The target is a GreA/GreB family elongation factor from Propionivibrio: MQRMVPNKLLTCVSALDKSRLEALIEREFADRALSSSAIKVLHRLRTADLVVQPDDVPRDLVTMNSTVRLVDPIGCEEWELTLVYPEEHDPEENCWSILSTVGAEVFGHRIYQPTRAKRPDSESASWVVADIPFQPEARNWMTM

The starting design is an 86-residue minibinder: VSRSERERKARLLERALELAEEVREEFRKVVGKMPPKEYAKLILVFDFLDKYLDRIAESPDPGDLDDLELIEEIFSMWLEKLERAR

Backbone model:
């Protein structure tokens, strides 16, 4: 029996990211209300169409520790950022915590998908995912 | 998924596809009339969003509403930009 999937976009999360992020959010918000960023992340984790093993992660999916290249669709500026856990948050180095507004927005996006991410020094209202130069789940040997 | 959400997705998708065609037409009109590097960059981003619209069109899931609204905003701004450049 063949599954009928007409090239539709399924939302996806790795089982590893789901486990780690749920634990992170439980820990960080044990004694306080969830931030809007945490709510957004949890919603994406809980409503994903697919939960997959790291080897099965689509190559066009923004995952934890991915480096993502975004483009401003109006001015065509580029913005390269790395999605990190909170202890590695460093906007000066374009490392954005999953719990930051930027990190929570880009997590789980796919190449070509528009985002509402906002770079602090830009007037652009949106950025489009153009590429994922580094995704931990991808096999590095195939890109060399 | 409610019937009203599916109907809203269908309207937003139809609007976005209509705008995409208008943007294609405007790109044709500005060939050679704007700096070549700027034109190439805009075409590339348009191709990204057009491919993403194809993915949305193939999906029955109305969860794409926010993305469709954002694409409409981008295409509308592009139409103004391209019309000024021709």

The site spans strands and loops of the target. Its Val71, Pro73, Ile74, Cys76, Tyr112, Pro114, Val128 and Ala130 form a largely nonpolar surface, bordered by Lys8, Leu9, Asp60, Gln113 and Arg116. The binder covers it with helices 2 and 3 and the loop between them. All structures and binding effects described here are computed, not measured.

Each design makes one or two swaps in the template, the best binder so far, which at first is the starting design.

## Design 1: position 48

What does Phe48→Met do in helix 2? The swap is computed to be favorable. Phenylalanine rests against target Tyr112 and Ala130, and methionine keeps both while also reaching target Val71. A flexible nonpolar chain may follow this surface better than a rigid ring. This design becomes the template.

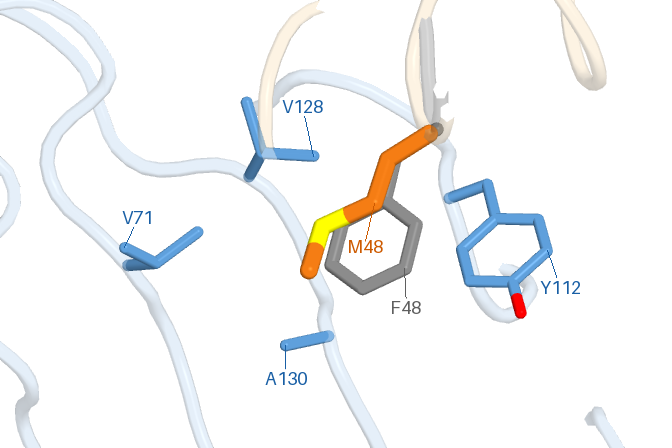
Phe48→Met, with the old side chain gray, the new one orange, and target Val71, Tyr112, Val128 and Ala130 blue. Throughout, dashed lines are the polar contacts of just the one model drawn; the description keeps to bonds found in a majority of the models.

## Design 2: positions 70 and 77

How do Leu70→Glu and Met77→Gln fare in helix 3? Predicted affinity is lower, so the template stays. Glu70 forms a salt bridge with target Arg116 but gives up leucine's contact with target Thr115, and binder Ile71 loses target Pro114. Gln77 meets target Ile74, as methionine does. Lost packing may outweigh the new charge pair.

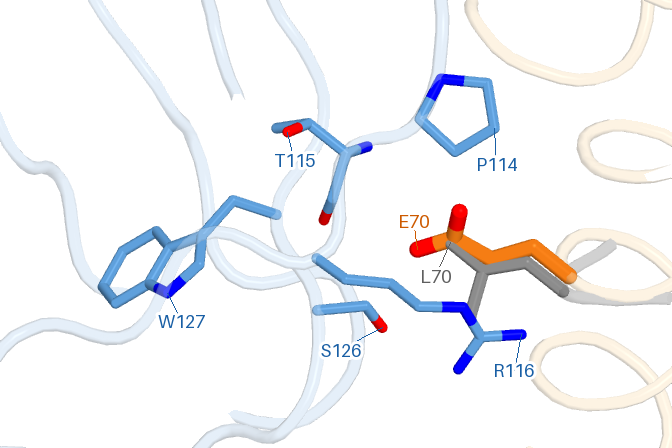
Leu70→Glu beside target Pro114, Thr115, Arg116 and Ser126.

## Design 3: positions 45 and 52

What follows from Val45→Phe with Tyr52→Val in helix 2? The design is far less likely to bind, by the model, and is dropped. In the template, Val45 sits against target Val71 and Pro73, while Tyr52 spans target Leu9, Tyr112, Gln113 and Pro114. The variant cannot be placed reliably, so crowding at 45 and a gap at 52 are only possibilities.

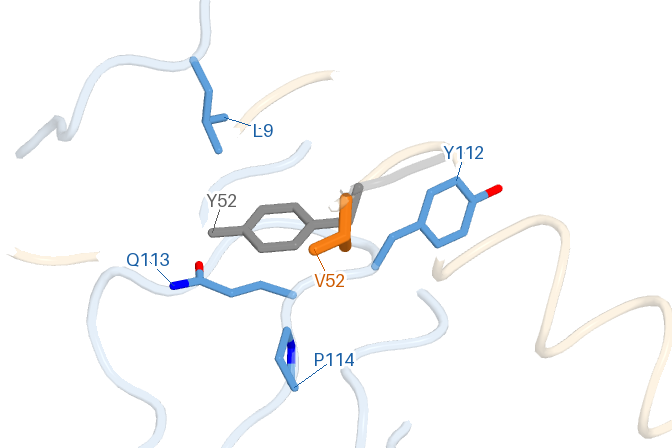
Tyr52→Val laid onto the template's pose, with target Leu9, Tyr112, Gln113 and Pro114.

## Design 4: position 70

What does Leu70→Glu do alone? It is computed to be unfavorable, and leucine stays. Glutamate pairs with target Arg116 and hydrogen-bonds to target Ser126, yet binder Ile71 again loses target Pro114. Partly burying a charge means stripping water from it, a cost these polar bonds probably do not repay.

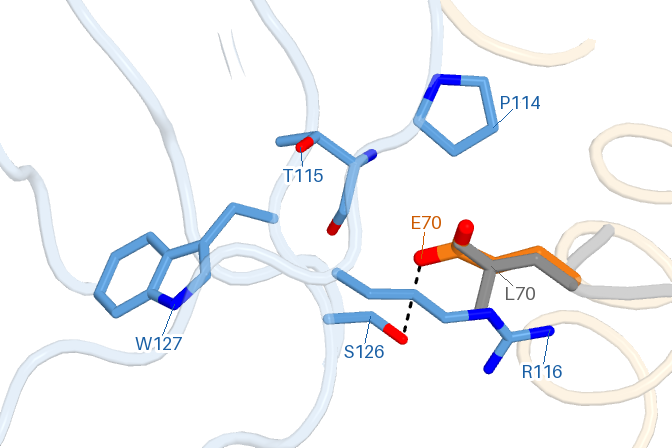
Leu70→Glu among target Pro114, Thr115, Arg116 and Ser126.

## Design 5: positions 52 and 69

Does Tyr52→Trp with Glu69→Asp change anything? Predicted affinity is about the same, and neither swap is kept. Tryptophan covers tyrosine's partners and adds target Arg110, but lacks the hydrogen bond to target Gln113, perhaps an even trade. Position 69, in helix 3, only grazes target Arg116 with either acid.

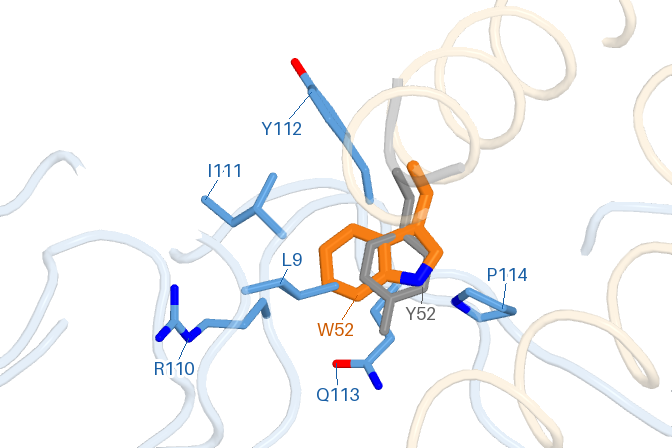
Tyr52→Trp with target Leu9, Arg110, Tyr112, Gln113 and Pro114.

## Design 6: positions 49 and 67

What happens with Leu49→Tyr in helix 2 and Asp67→Ser in helix 3? The pair is computed to be strongly unfavorable and is discarded. The template's Leu49 lies against target Pro114 and Val128, and its Asp67 hydrogen-bonds to target Gln113. Tyrosine may be too bulky or serine too short, but no dependable structure emerges and neither swap is tested alone.

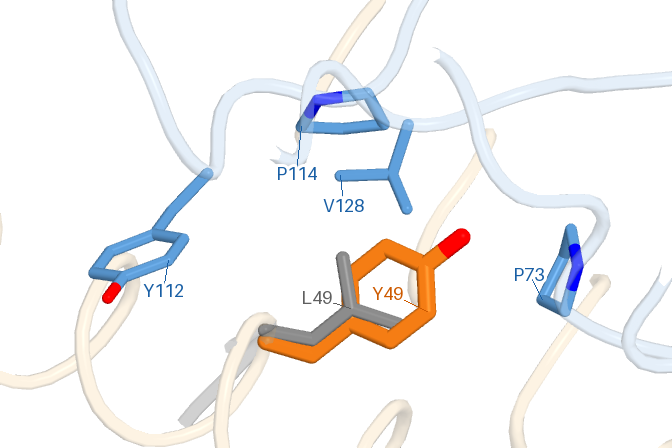
Leu49→Tyr with target Pro73, Tyr112, Pro114 and Val128.

## Design 7: position 71

How does Ile71→Val in helix 3 compare? Predicted affinity is lower, so the template holds. Isoleucine presses on target Pro114, which the shorter valine hardly reaches. Binder Tyr52 also loses its hydrogen bond to target Gln113, suggesting that a little bulk here supports neighboring contacts.

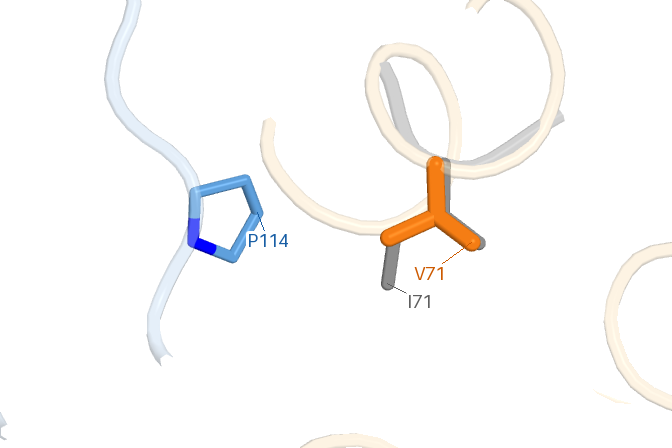
Ile71→Val next to target Pro114.

## Design 8: positions 52 and 77

What comes of combining Tyr52→Gly and Met77→Gln? By the model, binding is much less likely, and the pair is set aside. Glycine gives up tyrosine's broad packing and hydrogen bond, merely brushing target Tyr112. Binder Leu49 also loses target Pro114. Since Gln77 still meets target Ile74, the missing ring is the likelier cause, perhaps compounded by glycine's tendency to loosen helices.

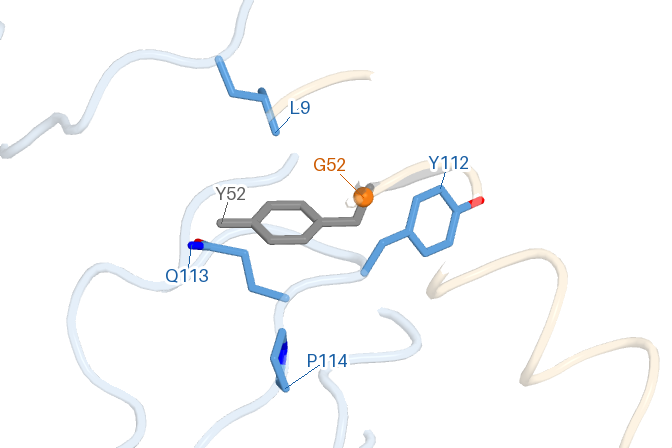
Tyr52→Gly with target Leu9, Tyr112, Gln113 and Pro114.

## Design 9: position 59

What does Ser59→Thr do in the binder's loop? It is computed to be roughly neutral, and serine stays. Serine only skims target Lys8 and Leu9, whereas threonine hydrogen-bonds to the backbone of that leucine. The new bond may simply replace one with water.

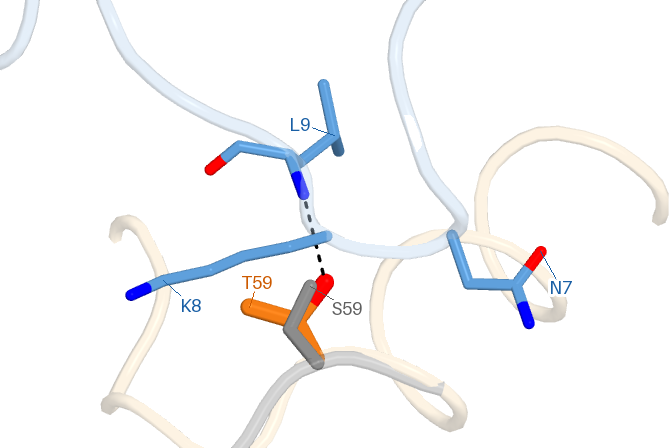
Ser59→Thr near target Asn7, Lys8 and Leu9.

## Design 10: position 45

How does the binder respond to Val45→Gln? Predicted affinity is far lower, and valine is retained. Glutamine keeps target Pro73 but exchanges target Val71 for Cys76. Binder Leu70 and Ile71 also lose target Ser126 and Pro114, respectively. A longer, polar side chain probably fits this nonpolar patch poorly and disturbs packing beyond it.

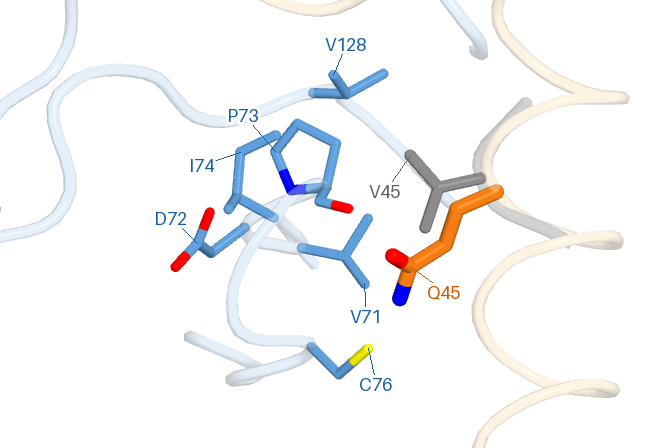
Val45→Gln with target Val71, Pro73, Cys76 and Val128.

## Design 11: positions 59 and 66

What if Ser59→Thr comes with Asp66→Thr? The design is about as likely to bind, by the model, and the template is unchanged. Thr59 again bonds to the backbone of target Leu9, while position 66 in helix 3 loses its salt bridge to target Arg116. Because Thr59 alone changes little, that bridge appears dispensable.

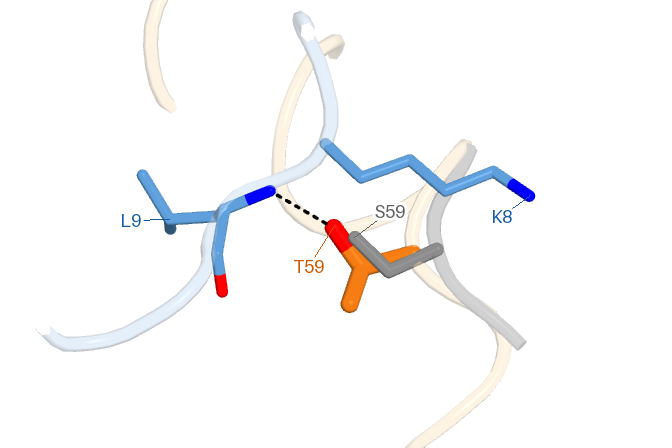
Ser59→Thr beside target Lys8 and Leu9.

## Design 12: positions 59 and 71

Where do Ser59→Glu and Ile71→Val lead? Together they are computed to be unfavorable, and neither is adopted. Glu59 gains contact with target Lys8 and a bond to the backbone of target Leu9. As in design 7, binder Val71 scarcely reaches target Pro114 and binder Tyr52 loses its bond to target Gln113, so valine plausibly explains the result.

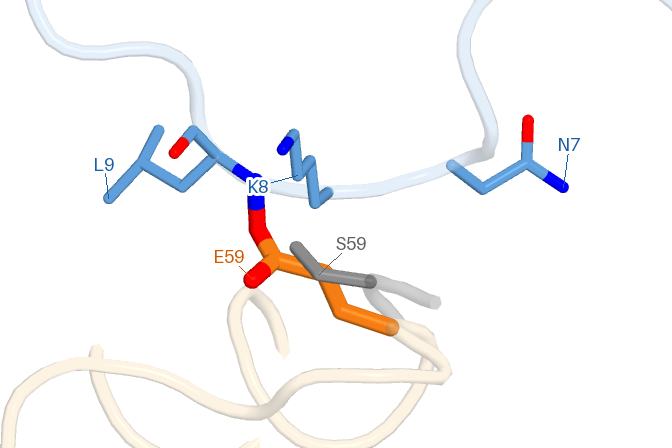
Ser59→Glu with target Asn7, Lys8 and Leu9.

## Design 13: positions 41 and 78

What is the effect of Lys41→Phe in helix 2 with Trp78→Phe in helix 3? Predicted affinity is higher, and both enter the template. Phe41 keeps lysine's contact with target Cys76 and adds target Val71. Phe78 loses tryptophan's hydrogen bond to the backbone of target Pro73, but rests against both that proline and target Ile74. Wider nonpolar coverage may explain the gain, even though binder Ile71 slips from target Pro114. Neither swap can be credited alone.

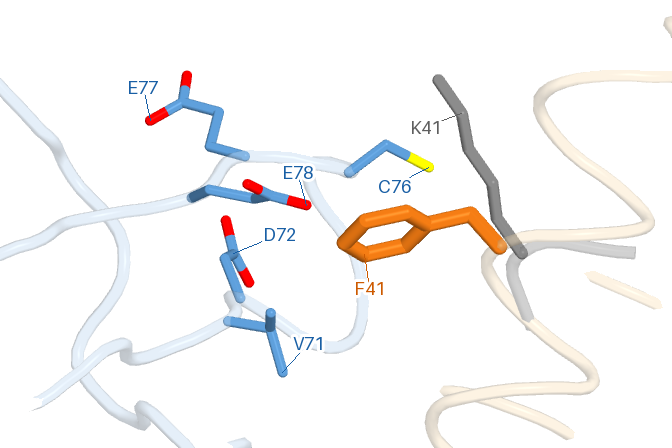
Lys41→Phe with target Val71, Cys76, Glu77 and Glu78.

## Design 14: positions 42 and 71

How do Leu42→Met and Ile71→Leu fare together? The design is more likely to bind, by the model, and becomes the template. Leu71 restores packing against target Pro114, while position 42 in helix 2 stays marginal, near target Pro73. Binder Phe41 gains that Pro73 contact as binder Ile74 loses it. The contacts point toward Leu71, though Met42 could act indirectly.

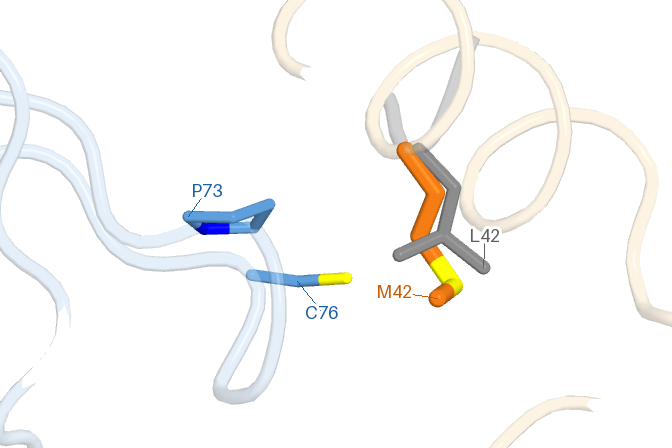
Leu42→Met near target Pro73 and Cys76.

## Design 15: positions 45 and 59

What about Val45→Ala with Ser59→Thr? Predicted affinity hardly moves, so the template stays. Alanine keeps target Pro73 but loses target Val71 and Val128. In this template, serine already makes the same loop contacts as threonine. A smaller nonpolar residue thus seems tolerable at 45, possibly because binder Phe41 now also covers target Val71.

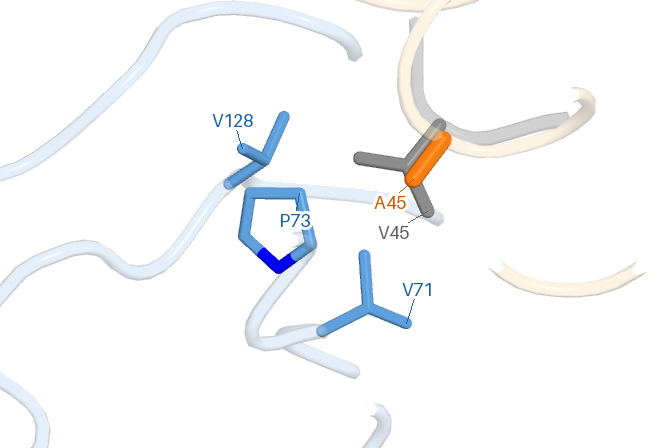
Val45→Ala with target Val71, Pro73 and Val128.

## Design 16: positions 56 and 77

What results from Ile56→Val with Met77→Gln? The pair is computed to be about neutral and is not carried forward. In helix 2, Ile56 has no lasting target contact, and valine only brushes target Leu9. Gln77 keeps methionine's contact with target Ile74 and adds a hydrogen bond to target Ser126, with no evident benefit.

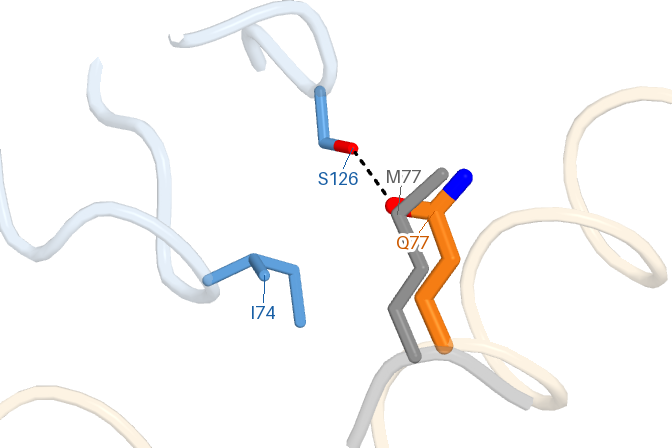
Met77→Gln beside target Ile74 and Ser126.

## The resulting binder

Design 14 is the best overall, with predicted affinity far higher than at the start and a confidently modelled interface. It carries Lys41→Phe, Leu42→Met, Phe48→Met, Ile71→Leu and Trp78→Phe.

Its sequence is: VSRSERERKARLLERALELAEEVREEFRKVVGKMPPKEYAFMILVFDMLDKYLDRIAESPDPGDLDDLELLEEIFSMFLEKLERAR

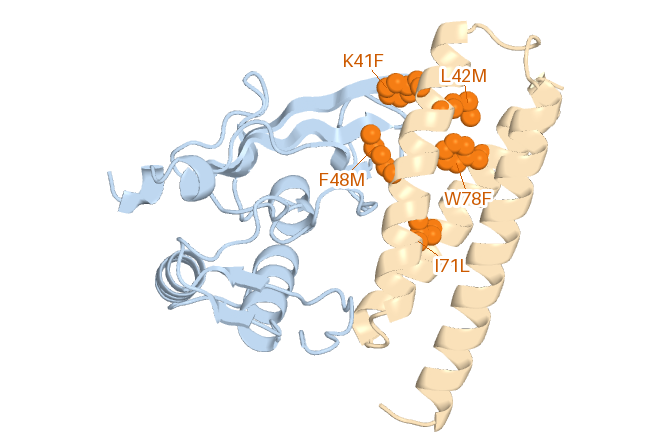
The final complex, with the target pale blue, the binder pale orange, and side chains that differ from the start as orange spheres.

## What this target wants

The predictions favor close-fitting nonpolar contact along both binder helices. On helix 2, that means flexible Met48 against target Tyr112 and Ala130, a small nonpolar residue at 45, and an aromatic ring at 52 over target Leu9 and Tyr112 through Pro114. On helix 3, leucines at 70 and 71 cover target Pro114. Phenylalanines at 41 and 78, favored as a pair, extend coverage across target Val71, Pro73, Ile74 and Cys76.

The predictions disfavor glutamine at binder position 45, glutamate at 70, valine at 71, designs lacking the ring at 52, and Tyr49 combined with Ser67. Polar bonds at 59, 66 and 77 appear to add little predicted affinity, so the model gives no reason to sacrifice nonpolar packing for them.